The target is an HPF/RaiA family ribosome-associated protein from an Acidobacteriota bacterium.

Target sequence: MARIHFKREFPADPSLRTAVERSLAQLPEEYSVSISVREGTDDWSVQVVGPVSVVAGRIPVNDQQPEAITRCVGQMIRGLHRS

Starting nanobody, numbered sequentially along the chain: QVQLQESGGGLVQAGGSLRLSCAASGRTSILNSMGWFRQAPGKEREFVTAISIRSGRTNYADSVKGRFTISRDNAKNTAYLQMNSLKPEDTAVYYCAGIIIIYGRYNFEITYWGQGTQVTVSS

In silico complex, binder last:
Amino acid sequence: MARIHFKREFPADPSLRTAVERSLAQLPEEYSVSISVREGTDDWSVQVVGPVSVVAGRIPVNDQQPEAITRCVGQMIRGLHRS
Amino acid sequence: QVQLQESGGGLVQAGGSLRLSCAASGRTSILNSMGWFRQAPGKEREFVTAISIRSGRTNYADSVKGRFTISRDNAKNTAYLQMNSLKPEDTAVYYCAGIIIIYGRYNFEITYWGQGTQVTVSS
Repeated sequence: MARIHFKREFPADPSLRTAVERSLAQLPEEYSVSISVREGTDDWSVQVVGPVSVVAGRIPVNDQQPEAITRCVGQMIRGLHRS
Repeated sequence: QVQLQESGGGLVQAGGSLRLSCAASGRTSILNSMGWFRQAPGKEREFVTAISIRSGRTNYADSVKGRFTISRDNAKNTAYLQMNSLKPEDTAVYYCAGIIIIYGRYNFEITYWGQGTQVTVSS
């Protein structure tokens, strides 16, 4: 039930957006996620906002699948818990 | 986890000075940088300054350059913000930030926040 914000330039394709939302379905609701395409590089930018921290990461063009967002967010959450 | 505790805020007249402190505790050896952000009422949190723990390199927002100085005591995991020539526009809650960069398949930047300390500059 985390809020997911697709920012300008992220593909509007409903199938892609639904796949991303499904991939993040187990993210706790205290988190919110912003996903965008970085101008100039076409990397996906992912920002996870938690209660006491913010995590920012990027997914390069050659690894852009909905599952990569799940892996990226999973690594972010794991980093928060380990630190 | 990293815990951050700010101190040193208060009320000061324009032209005055304040020194903020931020003590980091917990797993502080993983920090890449420490810094300060601020948030005035009704505005978004904005970057003020940061210092790289390893290199000591500093960065300042243009609005504070020449008036604010960040420093760090390496032994204490404590950052200091000396604020001189304060203006009413500097009134805000000042948040200490601890910044971690994690390298891997996807590089990440984690920013931890303190709870903030109020700085009020009266005219």

All structures here are computed models of the target with its binder, so every binding outcome is a prediction, not a measurement.

The first variant, T111G in the binder's CDR3, is a poorer predicted binder than the starting design, which remains the current lead. Thr111 forms a backbone hydrogen bond with Val54 in a target strand, whereas the variant cannot be placed reliably. Glycine could make the same bond, but its flexibility may disfavor the extended shape that pairing requires.

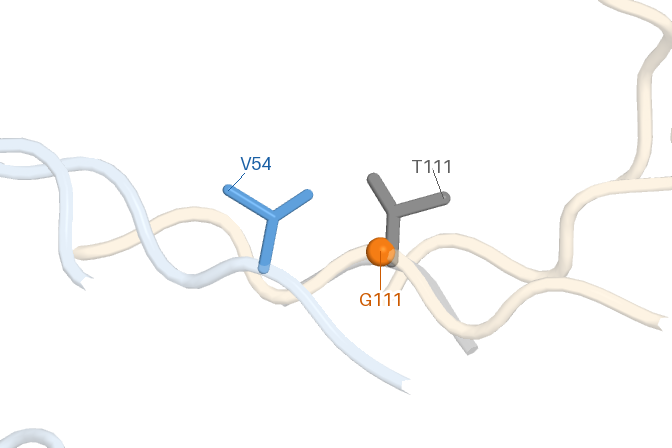
T111G near target Val54, with the old side chain in gray, the new in orange and target residues in blue. Each close-up shows one of several predicted models, with close polar atoms joined by dashes; the text follows the consensus of the predictions, so the two can differ.

Combining Y106W, E109I, T111G and Y112P gives a far poorer predicted binder, with no dependable placement. In the current lead, Tyr106 packs against target Ile59, Pro60, Asp63, Arg71 and Cys72 and hydrogen-bonds to Asp63 and Arg71. Glu109 pairs its backbone with target Ala56, and Tyr112 contacts target Ser53, Leu80 and Ser83. Proline could disrupt the neighboring strand pairing, but no replacement can be singled out.

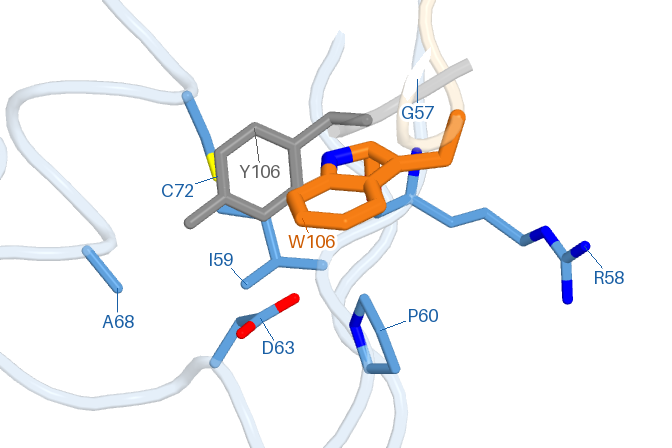
Y106W with target residues including Ile59, Pro60, Asp63 and Cys72.

Y106V alone yields a poorer predicted binder whose position on the target is uncertain. Valine is probably too short to span the loop and helix residues that tyrosine reaches, and it has no hydroxyl for hydrogen bonding.

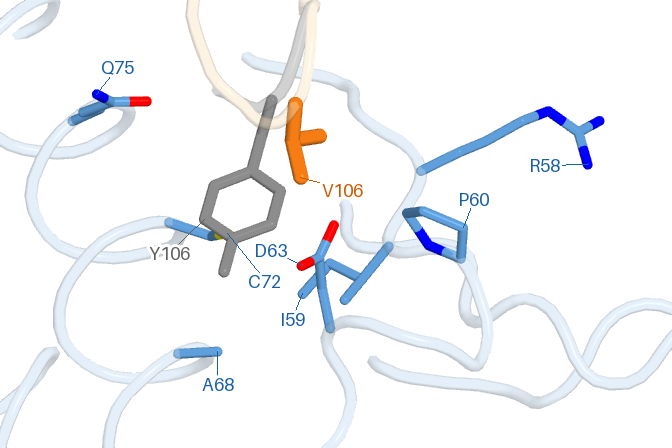
Y106V with target Ile59, Pro60, Asp63, Cys72 and their neighbors.

With Y106H, the variant is also a poorer predicted binder and lacks a settled placement. Histidine keeps an aromatic ring and can hydrogen-bond, so the site appears to need something more specific, perhaps tyrosine's length and larger nonpolar face.

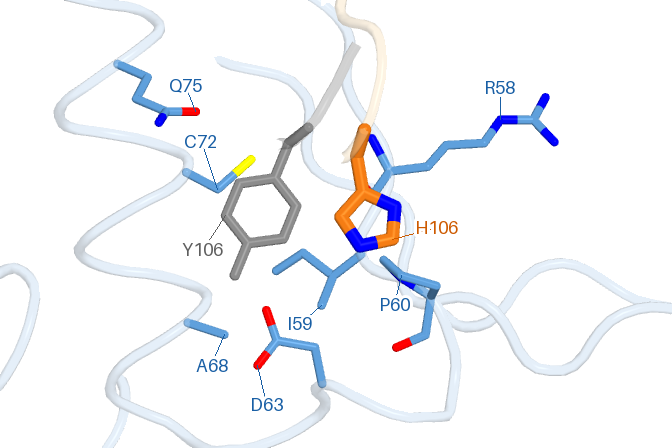
Y106H laid onto the earlier design's pose, near target Ile59, Pro60, Asp63 and Cys72.

F108E makes a much poorer predicted binder. Phe108 rests against Cys72, Gln75 and Met76 of the target helix, while the variant has no reliable bound model. The likely cost is that of exchanging a hydrophobic ring for a charge on a largely nonpolar patch.

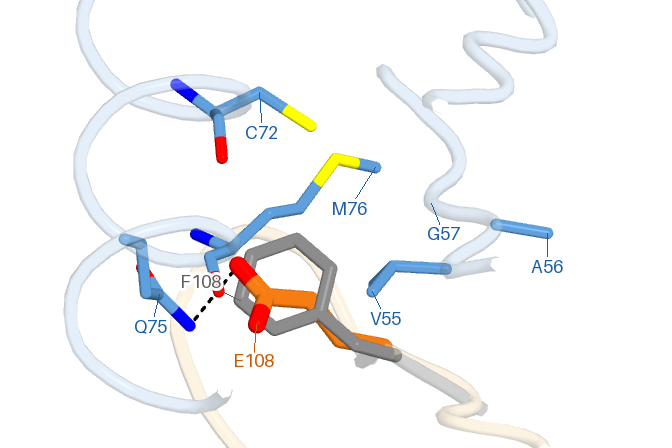
F108E with target residues including Cys72, Gln75 and Met76.

The variant carrying I30S, Y106L, N107K and T111F is a poorer predicted binder, and its new contacts cannot be assigned. In the current lead, Ile30 of CDR1 packs on target Ser83, and Asn107 only grazes the target strand. Losing Tyr106 may contribute, given the single replacements there.

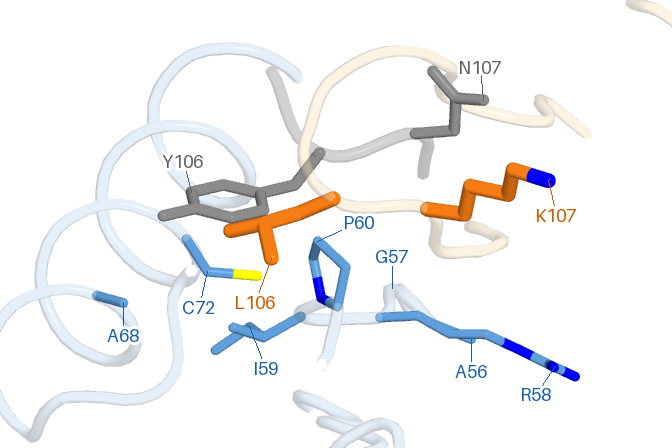
Y106L and N107K laid onto the earlier design's pose, near target Gly57, Arg58, Ile59 and Pro60.

Together, Y106D, N107S, F108I and T111R produce a far poorer predicted binder, again with an uncertain placement. The aromatic rings at 106 and 108 are both removed, and the new aspartate could be repelled by target Asp63.

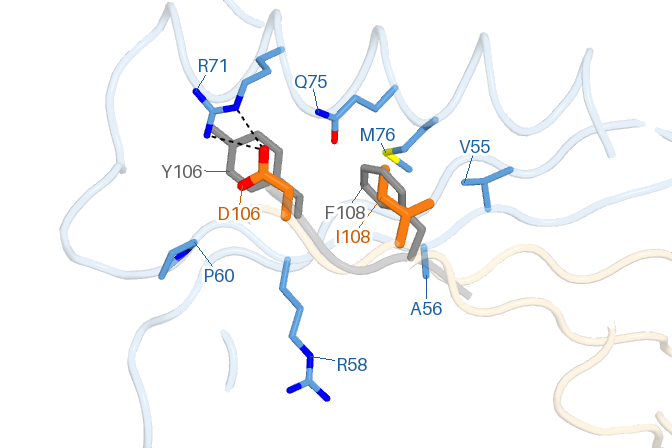
Y106D and F108I with target residues including Val55, Pro60, Arg71 and Met76.

R105E, Y106K, F108N and Y112K likewise give a far poorer predicted binder that cannot be positioned with confidence. Arg105 forms a salt bridge with target Asp63, though it lies near the like-charged target Arg71. Its charge is reversed while polar or charged residues replace the packing rings, so several causes are plausible.

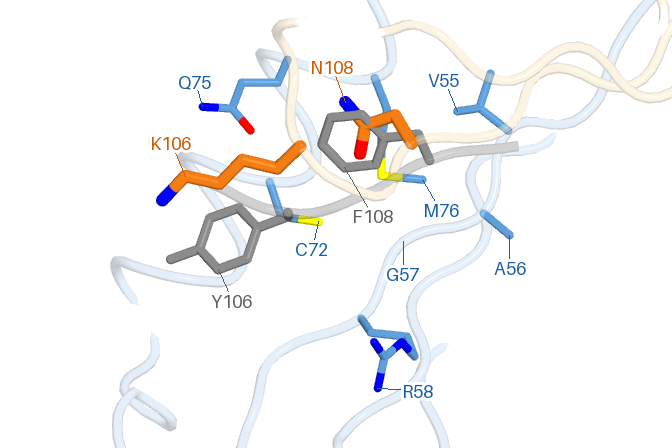
Y106K and F108N with target residues including Arg58, Cys72, Gln75 and Met76.

With I30H, R105K, E109L and Y112I, the variant is a comparable predicted binder, and the current lead stays. Lys105 keeps the salt bridge to target Asp63, and Leu109 keeps the backbone bond to target Ala56. His30 makes no stable contact, Ile112 retains only packing on target Ser83, and Tyr106 loses its hydrogen bond to Asp63. These lost contacts are either dispensable or offset within the combination.

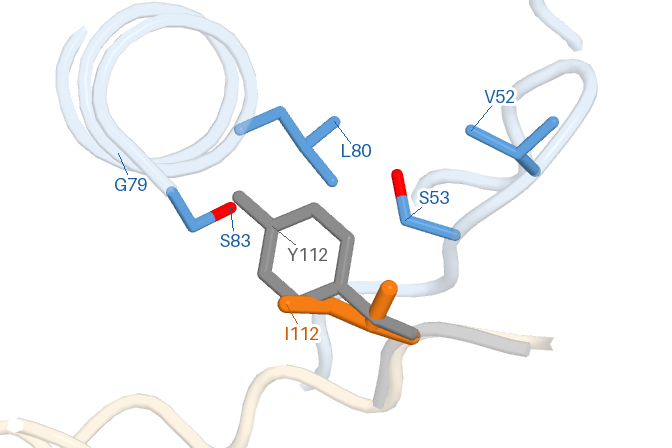
Y112I with target Val52, Ser53, Gly79, Leu80 and Ser83.

E109T gives a better predicted binder and becomes the current lead. Threonine makes the same backbone hydrogen bond to target Ala56 as glutamate, so the contacts do not explain the gain. Its branched side chain favors strand geometry and may steady the pairing.

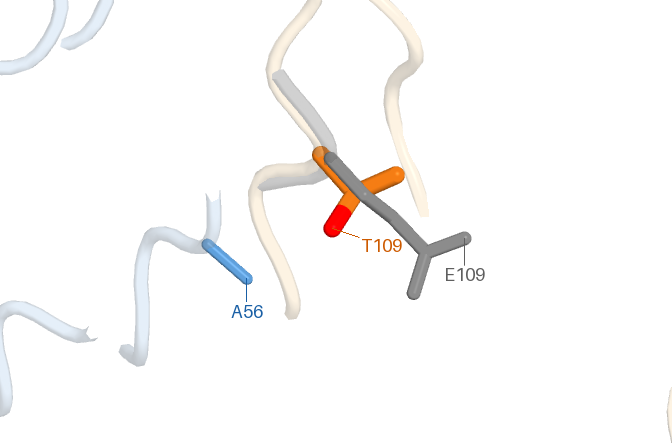
E109T beside target Ala56.

Adding R27K, I102V, R105Y and F108V makes a better predicted binder, and all four are carried forward. Lys27 hydrogen-bonds to the backbone of target Arg82, which Arg27 only brushes in the preceding model. Val102, unlike Ile102, packs on target Gln75 and Gly79, and positions 102, 105 and 106 gain backbone hydrogen bonds to Gln75. Tyr105 gives up the salt bridge but removes the like charge near target Arg71. Val108 keeps Gln75 and Met76 while losing Cys72. Tyr106 also reaches target Ala68, and Asn107 pairs its backbone with target Arg58. A closer fit of the whole loop may account for the gain.

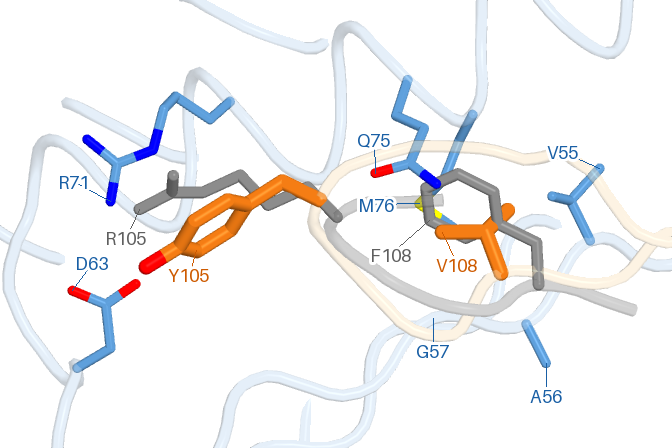
F108V and R105Y with target residues including Asp63, Arg71, Gln75 and Met76.

The variant with I30S, G104A, N107D and V108F is a better predicted binder still and takes over as the current lead. The restored Phe108 adds target Val55 to Gln75 and Met76, bridging strand and helix. Tyr105 now packs on target Arg71, while Lys27 and the backbone of Gln1 engage target Ser83. Meanwhile, Ser30 and Val102 lose contacts, Asp107 loses the backbone bond to target Arg58, and Ala104, like glycine, only skims Gln75. Fuller packing at 108 is a plausible benefit, though it is not tested alone.

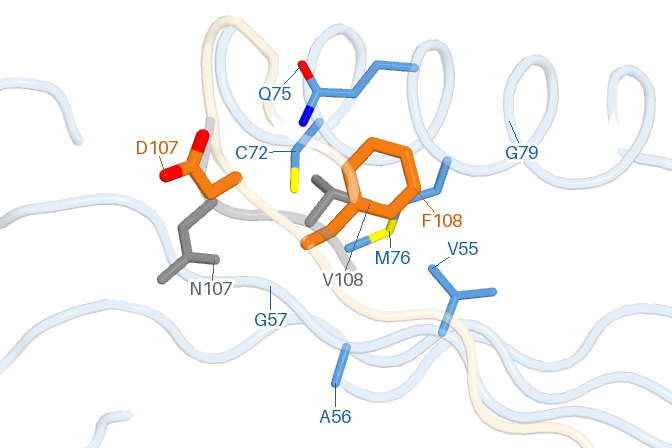
V108F and N107D with target residues including Val55, Gly57, Gln75 and Met76.

Y103R leaves an essentially unchanged predicted binder and is not retained. Neither tyrosine nor arginine contacts the target consistently, which probably explains the tolerance.

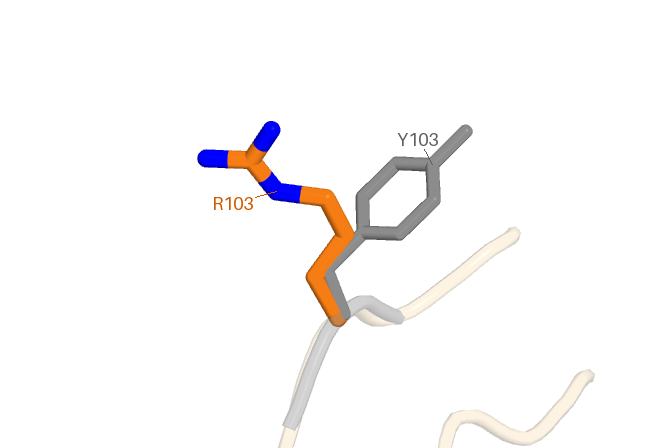
Y103R, with no target residue close enough to be drawn.

K27Q, Y105Q, F108V and T111K result in a far poorer predicted binder. Gln27 loses the hydrogen bond to target Arg82, Gln105 the packing on Arg71, and Val108 the contact with Val55. Tyr106 also stops packing on target Asp63 and Gln75. Lys111 preserves the backbone pairing, and new bonds from Tyr106 to Arg71 and from Asp107 to Arg58 evidently do not compensate. Because Val108 also appears in an improved variant, the combined losses are a likelier cause than valine alone.

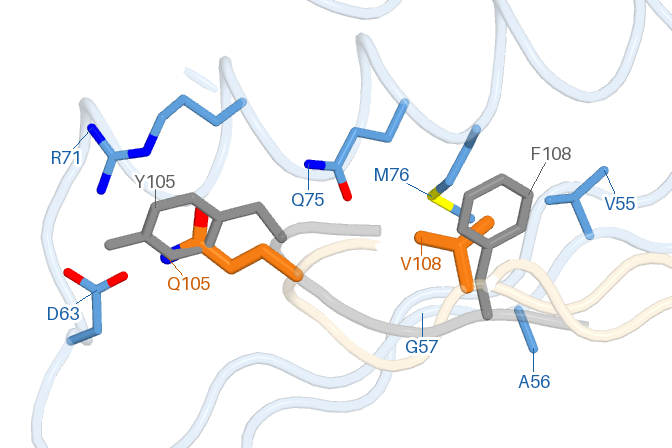
F108V and Y105Q with target residues including Val55, Arg71, Gln75 and Met76.

A much poorer predicted binder, with no trustworthy placement, follows from K27H, I100Y, Y106Q and F108L. Ile100 has only a marginal contact with target Ser83, but Lys27, Tyr106 and Phe108 all engage the target directly. Glutamine is unlikely to reproduce the broad packing of Tyr106, although the effects cannot be separated.

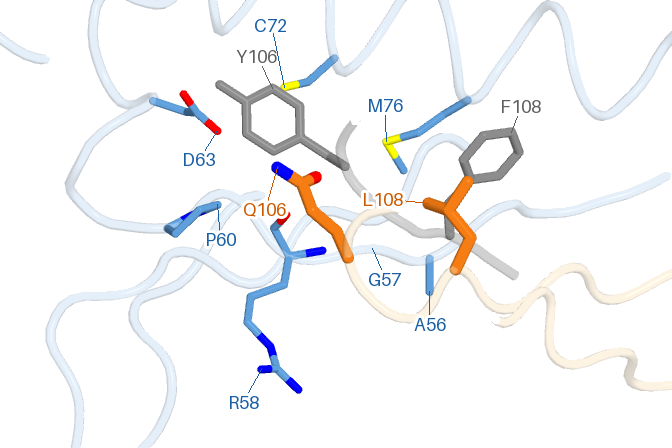
Y106Q and F108L with target residues including Pro60, Asp63, Cys72 and Met76.

The variant combining K27R, A104G, Y105P and F108W is a far poorer predicted binder. Arg27 keeps the bond to target Arg82, and Gly104 still grazes Gln75. Pro105 packs on target Gln75 instead of Arg71, and Trp108 trades Gln75 for Ala56 and Gly57 on the target strand. Tyr106, though unchanged, loses its packing on target Ile59, Ala68 and Arg71, suggesting that the rigid proline or the larger ring displaces it.

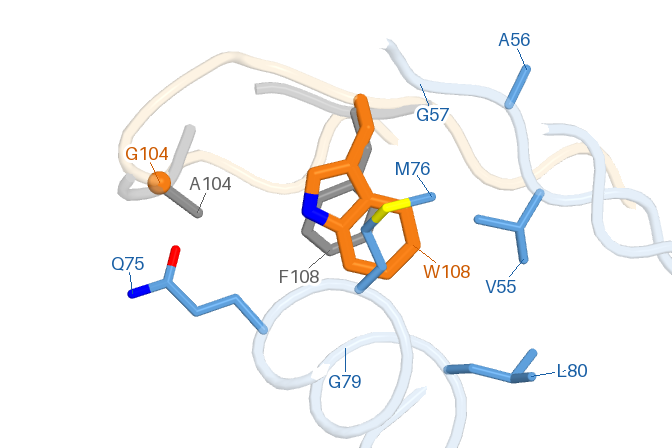
F108W and A104G with target residues including Val55, Ala56, Gly57 and Met76.

The best design overall carries R27K, I30S, I102V, G104A, R105Y, N107D and E109T, with phenylalanine restored at 108. It is a far better predicted binder than the starting design, although its modeled interface is only moderately certain.

Final sequence: QVQLQESGGGLVQAGGSLRLSCAASGKTSSLNSMGWFRQAPGKEREFVTAISIRSGRTNYADSVKGRFTISRDNAKNTAYLQMNSLKPEDTAVYYCAGIIIVYAYYDFTITYWGQGTQVTVSS

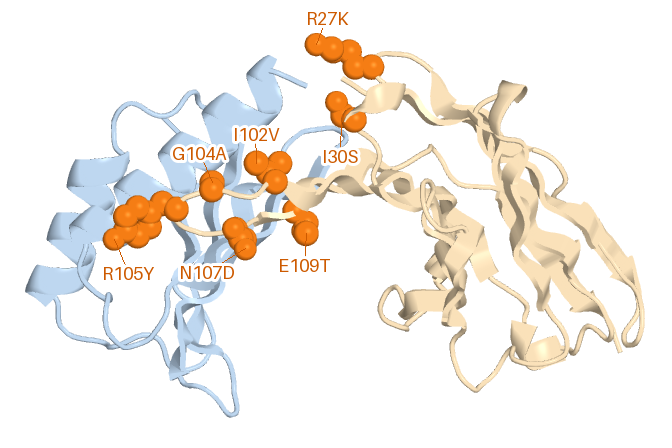
The final complex, with the target in pale blue, the binder in pale orange and side chains that differ from the start as orange spheres.

The predictions favor a binder that pairs with the target's strand and packs aromatic side chains against the adjacent helix. Binder positions 109, 111 and 113 make backbone hydrogen bonds to target Ala56, Val54 and Val52, and threonine suits 109 and 111. Between them, hydrophobic Ile110 covers target Val55, Gly79 and Leu80, though it is never varied. Tyr106 is the main anchor between the target's loop and helix, and every variant that replaces it is a poorer predicted binder. Phenylalanine at 108 spans target Val55, Gln75 and Met76. Tyrosine at 105, against target Arg71, and lysine at 27, by the target's C-terminus, are supported only in combination with other replacements. Positions 30, 103 and 112 appear more forgiving.

The models argue against replacing Tyr106, placing a negative charge at 108 or putting glycine at 111. Less conclusively, they also disfavor proline at 105 or 112 and tryptophan at 108.